Client: The target is the antitoxin HicB from Lachnospiraceae. Its site spans strands, neighbouring loops and a helix, and is rich in acidic residues.

Target sequence: MKNIMEYKDYLGSVEFSEEDEMFFGRVLGIHSLISYEDDNAKGLISDFHNSVDEYLKWCEGEERKAEKAYNR

Starting antibody Fv: VH: EVQLVESGGGLVQPGGSLRLSCAASGFTSKASIWNWVRQAPGKGLEWVGQIGSKLYSYTTHYAESVKGRFTISRDDSKNSLYLQMNSLKTEDTAVYYCARESNILPIIGYWGQGTTVTVSS VL: DIVMTQTPLSLSVTPGQPASISCKSSQSLLDSNGFTYLNWVLQKPGQSPQRLIYEASDRASGVPDRFSGSGSGTDFTLKISRVEAEDVGVYYCMQNLSRLTFGQGTKLEIK

Structure prediction before any mutation:
Amino acid sequence: MKNIMEYKDYLGSVEFSEEDEMFFGRVLGIHSLISYEDDNAKGLISDFHNSVDEYLKWCEGEERKAEKAYNR
Amino acid sequence: EVQLVESGGGLVQPGGSLRLSCAASGFTSKASIWNWVRQAPGKGLEWVGQIGSKLYSYTTHYAESVKGRFTISRDDSKNSLYLQMNSLKTEDTAVYYCARESNILPIIGYWGQGTTVTVSS
Amino acid sequence: DIVMTQTPLSLSVTPGQPASISCKSSQSLLDSNGFTYLNWVLQKPGQSPQRLIYEASDRASGVPDRFSGSGSGTDFTLKISRVEAEDVGVYYCMQNLSRLTFGQGTKLEIK
Repeated sequence: MKNIMEYKDYLGSVEFSEEDEMFFGRVLGIHSLISYEDDNAKGLISDFHNSVDEYLKWCEGEERKAEKAYNR
Repeated sequence: EVQLVESGGGLVQPGGSLRLSCAASGFTSKASIWNWVRQAPGKGLEWVGQIGSKLYSYTTHYAESVKGRFTISRDDSKNSLYLQMNSLKTEDTAVYYCARESNILPIIGYWGQGTTVTVSS
Repeated sequence: DIVMTQTPLSLSVTPGQPASISCKSSQSLLDSNGFTYLNWVLQKPGQSPQRLIYEASDRASGVPDRFSGSGSGTDFTLKISRVEAEDVGVYYCMQNLSRLTFGQGTKLEIK
């Protein structure tokens, strides 16, 4: 079983903080740090998707090429 | 496009109170850290305080000059940041900016246009 | 808190000449993820601060390539290869590794 999500060809980690009772993670395999969080799994997936979408929109607005996972 | 709009500034007497608001558009992530930064007339930028995300229990931190008088809060459902200012002093006169530290690095936090607080008799 | 020390505090430059601004931090701004949390912002007269350089050397959108940032660890430099009239304002370095702190600002004027 993998603690990994996938969206638009980005992989995101899934971690849990027992102390805070929160899920969190980051996008893997790129230089940019993209983090996300929520207190439930459905919300975590939504925040991951929204963060990837914001990153892509930011790249478009800055006229920068979006990084691809694993330098592809 | 990401936009931050501050409001609530105005003229107030020493000892008075004001509540500043910062509304954000274009943001959906809860992971951001929010800051208030101010600039007194003719002076440089000064950090006022911050509030962390829910993962950090919405923990707040303040500059020593405002600790005990200012309170930062956030409402993630409204994408809004607030600064409650009590016991205002003339040295609190400044333009107040909200600044979001994005959950996406290398994105620098966006700055609003600022709202002016004047504390004068 | 991380102290940011900016030099010079004032700079008067003939149009077309280069300019250089130094920023030193009291501790390294490089984290374990390989990010350098050093930023440059420009505040033009009568305006709010605007993004110029992030991650020490990456130009924000719309920033001309005559602006360049360099440095690592604790020592950073902003250079303008040929100063133009529109470059006047106050330049701040700032760090976002921890609680935001700013240099004192460098006022750039045209001579």

Consultant: All structures and outcomes here are computational predictions, and none has been confirmed by experiment. Numbering runs sequentially along each chain, without an antibody scheme. Each step is compared with the baseline, the best design so far.

Client: The first step is heavy-chain Asn103Glu/Tyr110Phe. Asn103 hydrogen-bonds to target Ser35 and Ser51, while Tyr110 has no steady contact. What happens?

Consultant: Predicted binding is weaker, with no reliable pose. Glutamate may disrupt those bonds and repel the acidic surface, though neither edit is isolated.

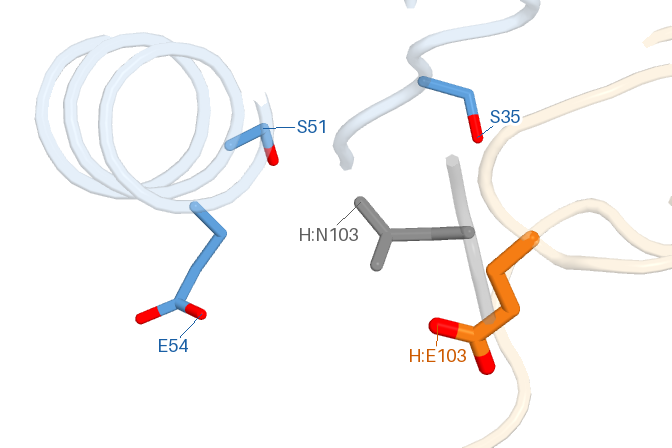
Heavy-chain Asn103Glu near target Ser35, Ser51 and Glu54, with the old side chain gray, the new one orange and target residues blue. Throughout, dashed lines are the polar contacts of just the one model drawn; a bond that most other predictions lack is treated as absent in the text.

Client: What about heavy-chain Thr28Gln/Ser29Lys/Ser57Arg? Thr28 has no stable partner, Ser29 hydrogen-bonds to target Asp47, and Ser57 grazes target Asp20.

Consultant: The edits weaken predicted binding, and the pose is uncertain. Losing the small hydrogen-bonding group at 29 is one possible cause.

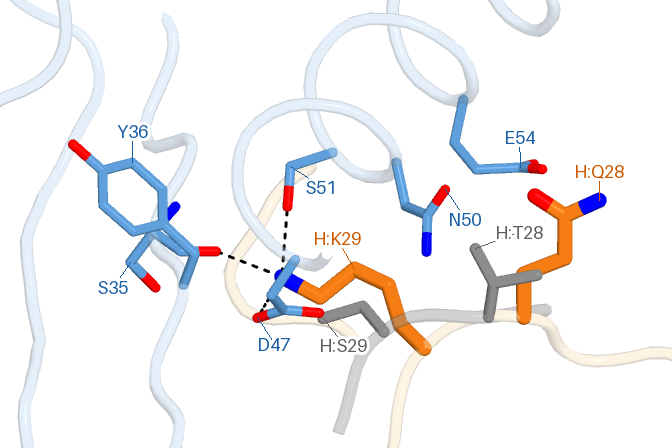
Heavy-chain Thr28Gln/Ser29Lys near target Asp47, Asn50 and Ser51.

Client: And heavy-chain Leu55Asn? This CDR-H2 leucine rests against target Met22 and Phe24, its backbone bonding to Glu37.

Consultant: Binding is predicted to be weaker. No dependable pose emerges, but polar asparagine probably suits that hydrophobic patch poorly.

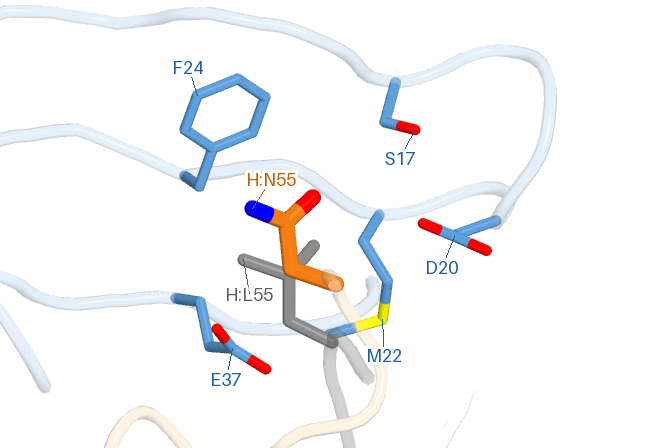
Heavy-chain Leu55Asn near target Met22, Phe24 and Glu37.

Client: Next is heavy-chain Leu105Gly/Ile107Leu, in CDR-H3. Leu105 meets target Leu33 through packing and a backbone hydrogen bond; Ile107 lies against target Trp58.

Consultant: Predicted binding is about the same, so the start remains the baseline. Gly105 keeps the backbone bond and Leu107 still meets the tryptophan, which may explain the tolerance.

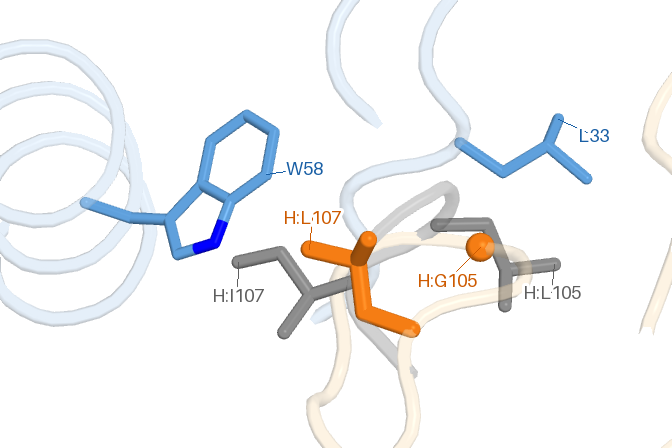
Heavy-chain Leu105Gly/Ile107Leu with target Leu33 and Trp58.

Client: What does heavy-chain Leu105Gly do alone, removing the side chain beside target Leu33?

Consultant: It leaves predicted binding essentially unchanged and is not kept. The backbone bond survives, suggesting that leucine's packing adds little.

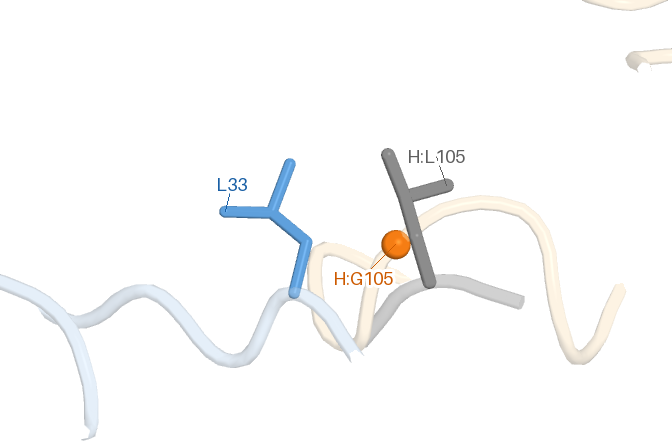
Heavy-chain Leu105Gly with target Leu33.

Client: And heavy-chain Leu105Lys, at that same contact?

Consultant: Predicted binding is stronger, making this the baseline. Lysine keeps both the backbone bond and the packing, and light-chain Asp58 gains a salt bridge to target Arg64. Lysine's hydrocarbon stem may stand in for leucine while its charge complements the acidic target.

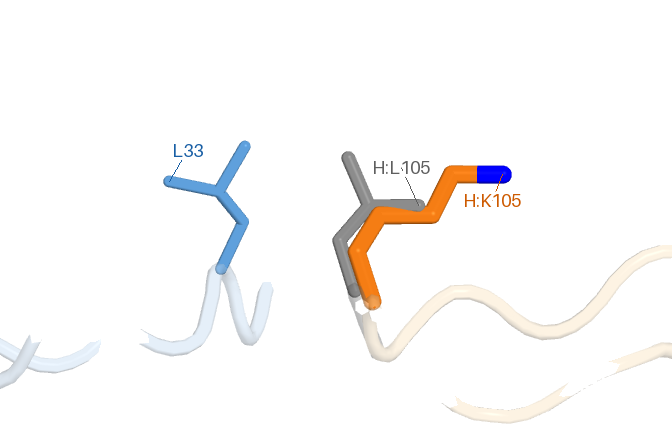
Heavy-chain Leu105Lys with target Leu33.

Client: Now heavy-chain Leu55Trp/Asn103Tyr with light-chain Phe35Val. Leu55 covers target Met22 and Phe24, Asn103 bonds to target Ser35 and Ser51, and Phe35 leans on the target loop around His31 and Leu33.

Consultant: Much weaker binding is predicted, without a trustworthy pose. The larger rings may crowd the target's strands, while valine may fall short of the loop.

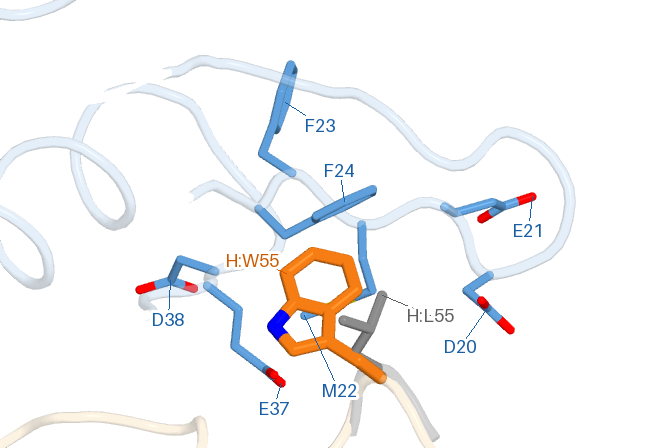
Heavy-chain Leu55Trp, overlaid on the earlier pose, near target Met22, Phe24 and Glu37.

Client: How about heavy-chain Lys54Leu? The lysine touches target Met22, bonds through its backbone to Glu37, and forms a salt bridge with Asp39.

Consultant: Predicted binding weakens. Leucine keeps the backbone bond and touches target Met22 and Asp39, so the missing charge pair is the likely cost.

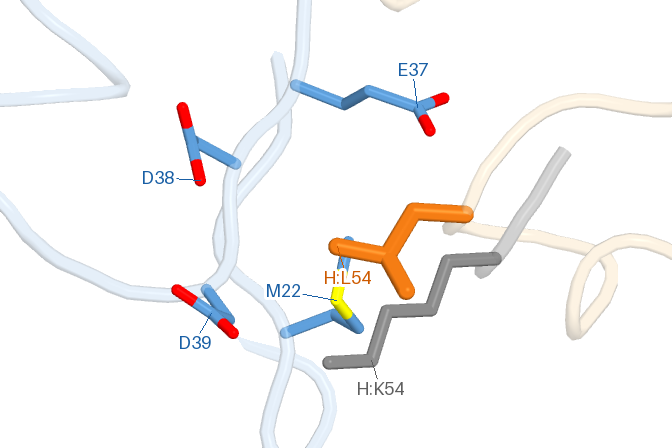
Heavy-chain Lys54Leu near target Met22, Glu37 and Asp39.

Client: What of heavy-chain Thr28Ile, where threonine has no lasting target contact?

Consultant: It strengthens predicted binding and joins the baseline. Isoleucine finds no partner either, and heavy-chain Phe27 loses contact with target Glu54. The contacts do not explain the gain.

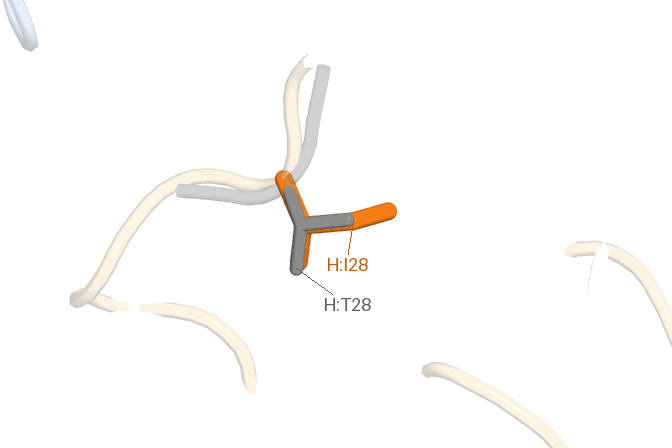
Heavy-chain Thr28Ile, with no target residue close enough to draw.

Client: Next come heavy-chain Phe27Tyr/Lys30Arg and light-chain Ser98Asp. Phe27 sits against target Asp47 and Asn50. Lys30 pairs with target Asp38 and bonds through its backbone to Asp47. Ser98 has no steady contact.

Consultant: Together they give stronger predicted binding, and all are kept. Tyr27 adds a hydrogen bond to target Asp47. Arg30 keeps its backbone bond but trades the salt bridge for packing against target Glu37 and Asp47, while Asp98 stays unengaged. The new hydroxyl may help, but its share is unknown.

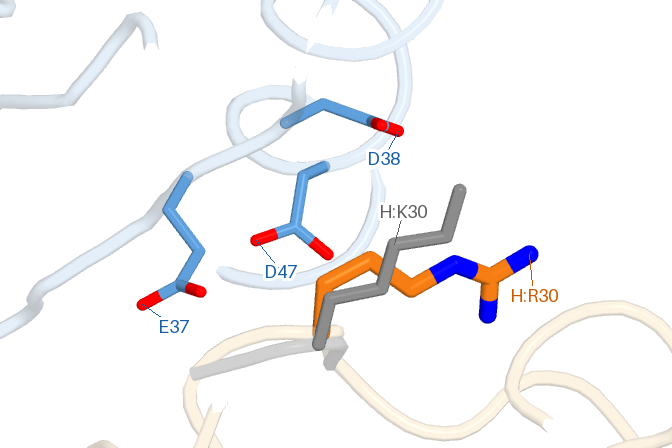
Heavy-chain Lys30Arg near target Glu37, Asp38 and Asp47.

Client: And heavy-chain Tyr56Lys/Gly109Val? Neither old residue consistently touches the target.

Consultant: This pair becomes the baseline, with stronger predicted binding. Neither new residue makes steady contact, but heavy-chain Ile108 replaces Ile107 against target Trp58, and light-chain Arg51 and Tyr54 gain contacts with target Glu62. A shift in CDR-H3 or the added positive charge could be responsible.

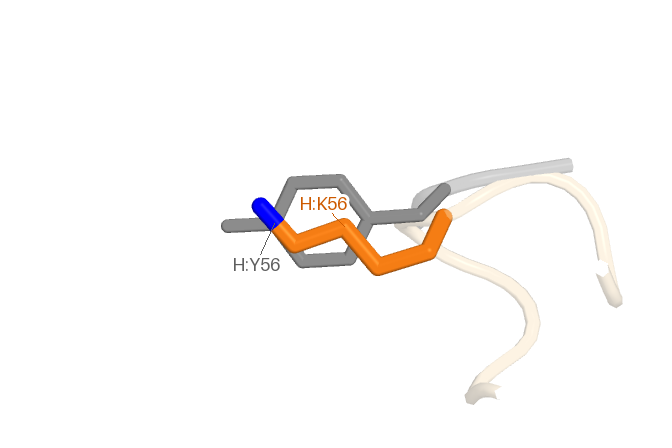
Heavy-chain Tyr56Lys, with no target residue within drawing range.

Client: What about light-chain Tyr54His? This framework tyrosine lies against target Trp58 and Glu62, hydrogen-bonding to the latter.

Consultant: Predicted binding hardly moves, and the baseline stays. Histidine only brushes both residues, so those contacts appear dispensable.

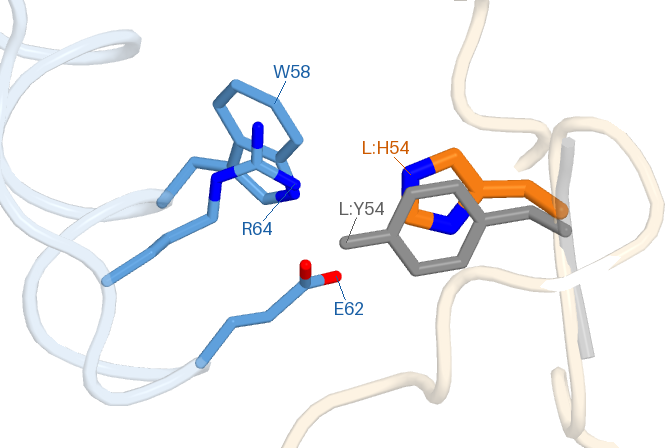
Light-chain Tyr54His near target Trp58, Glu62 and Arg64.

Client: Then heavy-chain Leu55Lys/Tyr110Arg with light-chain Tyr54Val? Leu55 contacts target Asp20, Met22, Phe24 and Glu37, Tyr110 skims target Glu54 and Trp58, and Tyr54 meets target Trp58 and Glu62.

Consultant: Predicted binding is far weaker, and the pose is unresolved. A charge on the hydrophobic patch is a plausible cause, echoing asparagine at heavy-chain 55, though the other edits may contribute.

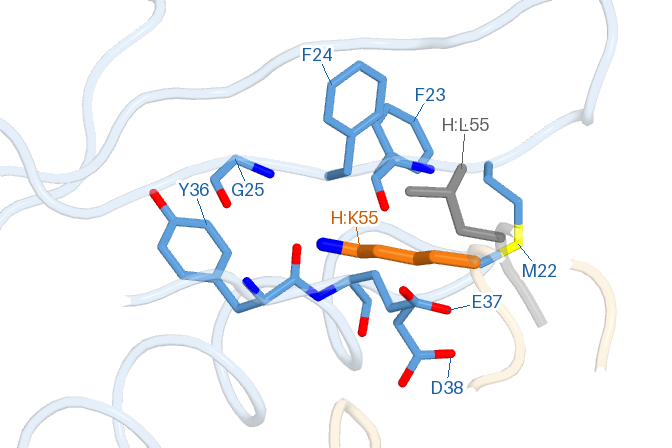
Heavy-chain Leu55Lys, overlaid on the earlier pose, near target Met22, Phe24 and Glu37.

Client: Light-chain Asp58Asn changes the residue salt-bridged to target Arg64. What follows?

Consultant: There is no clear change in predicted binding, and aspartate stays. The bridge disappears, so it probably contributes little, or a new contact between light-chain Asn33 and target Leu33 compensates.

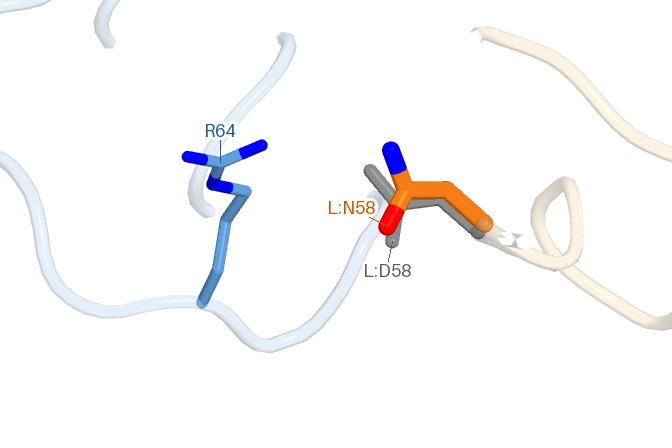
Light-chain Asp58Asn with target Arg64.

Client: Consider heavy-chain Ser29Met with light-chain Asn33Asp/Ser61Asp. Ser29 bonds to target Asp47, Asn33 grazes target His31 and Leu33, and Ser61 bonds to target Gly61 and Glu62.

Consultant: These make predicted binding much weaker. Met29 exchanges its bond for packing against target Asn50, Ser51 and Glu54. Light-chain Asp33 has no stable contact, and Asp61 touches target Gly61 but bonds only to Glu62. Lost hydrogen bonds and extra negative charge may both hurt.

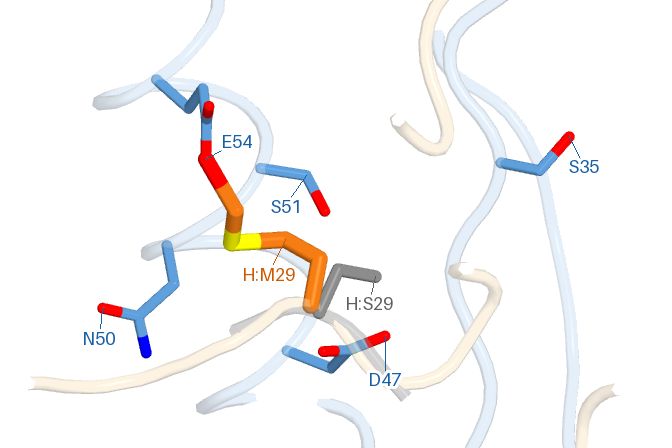
Heavy-chain Ser29Met near target Asp47, Asn50, Ser51 and Glu54.

Client: How does heavy-chain Arg30Lys/Lys105Gly/Val109Pro fare? Arg30 contacts target Glu37 and Asp47, Lys105 holds target Leu33, and Val109 has no regular partner.

Consultant: Far weaker binding is predicted. Lys30 regains the bridge to target Asp38 but loses arginine's contacts, Gly105 keeps only its backbone bond, and Pro109 stays unengaged. Losing the lysine at 105 may matter, and proline may reshape the loop.

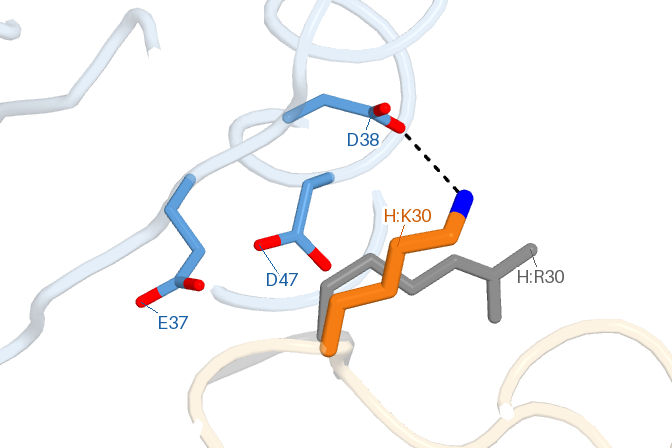
Heavy-chain Arg30Lys near target Glu37, Asp38 and Asp47.

Client: And heavy-chain Tyr27Phe/Lys105Gly? Tyr27 bonds to target Asp47 and lies against it and Asn50, while Lys105 meets target Leu33.

Consultant: Predicted binding weakens sharply. Phe27 keeps the packing without the hydrogen bond, and Gly105 keeps the backbone bond without the packing. Since glycine earlier matches leucine, any cost at 105 more likely reflects lost charge; the missing hydroxyl may add to it.

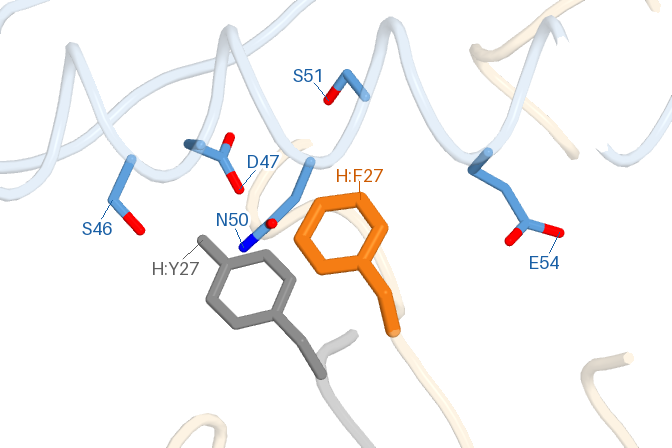
Heavy-chain Tyr27Phe near target Asp47 and Asn50.

Client: Which design is best overall?

Consultant: The one carrying heavy-chain Phe27Tyr/Thr28Ile/Lys30Arg/Tyr56Lys/Leu105Lys/Gly109Val and light-chain Ser98Asp. Its predicted binding is far stronger than the start's, and its interface is confidently modelled.

Final sequence: VH: EVQLVESGGGLVQPGGSLRLSCAASGYISRASIWNWVRQAPGKGLEWVGQIGSKLKSYTTHYAESVKGRFTISRDDSKNSLYLQMNSLKTEDTAVYYCARESNIKPIIVYWGQGTTVTVSS VL: DIVMTQTPLSLSVTPGQPASISCKSSQSLLDSNGFTYLNWVLQKPGQSPQRLIYEASDRASGVPDRFSGSGSGTDFTLKISRVEAEDVGVYYCMQNLDRLTFGQGTKLEIK

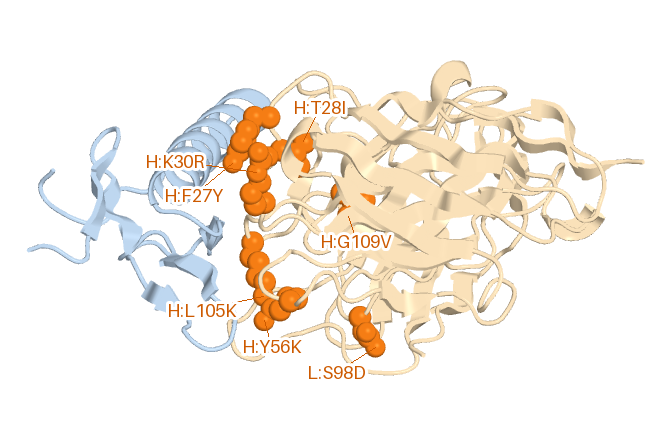
The final complex, with the target pale blue, the binder pale orange and side chains that differ from the start as orange spheres.

Client: So what does this target want from a binder?

Consultant: Along the target's strands and adjoining loops, single edits give the clearest guidance. The predictions favor hydrophobic leucine at heavy-chain 55 against target Met22 and Phe24, positive lysine at heavy-chain 54 beside target Asp39, and lysine at heavy-chain 105, with its backbone bonded to target Leu33. They also favor heavy-chain Ile28, for unclear reasons.

Combined edits suggest, less firmly, keeping hydrogen-bonding side chains: heavy-chain Tyr27 and Ser29 for target Asp47, and heavy-chain Asn103 for target Ser35 and Ser51. Heavy-chain Arg30 adds packing, and nonpolar heavy-chain Ile104, Pro106 and Ile108 cover the target helix around Tyr55 and Trp58. Light-chain 54 and 58 tolerate histidine and asparagine, respectively.

The predictions lean against polar or oversized residues at heavy-chain 55, long side chains at heavy-chain 29 and 103, and new negative charges facing this acidic site.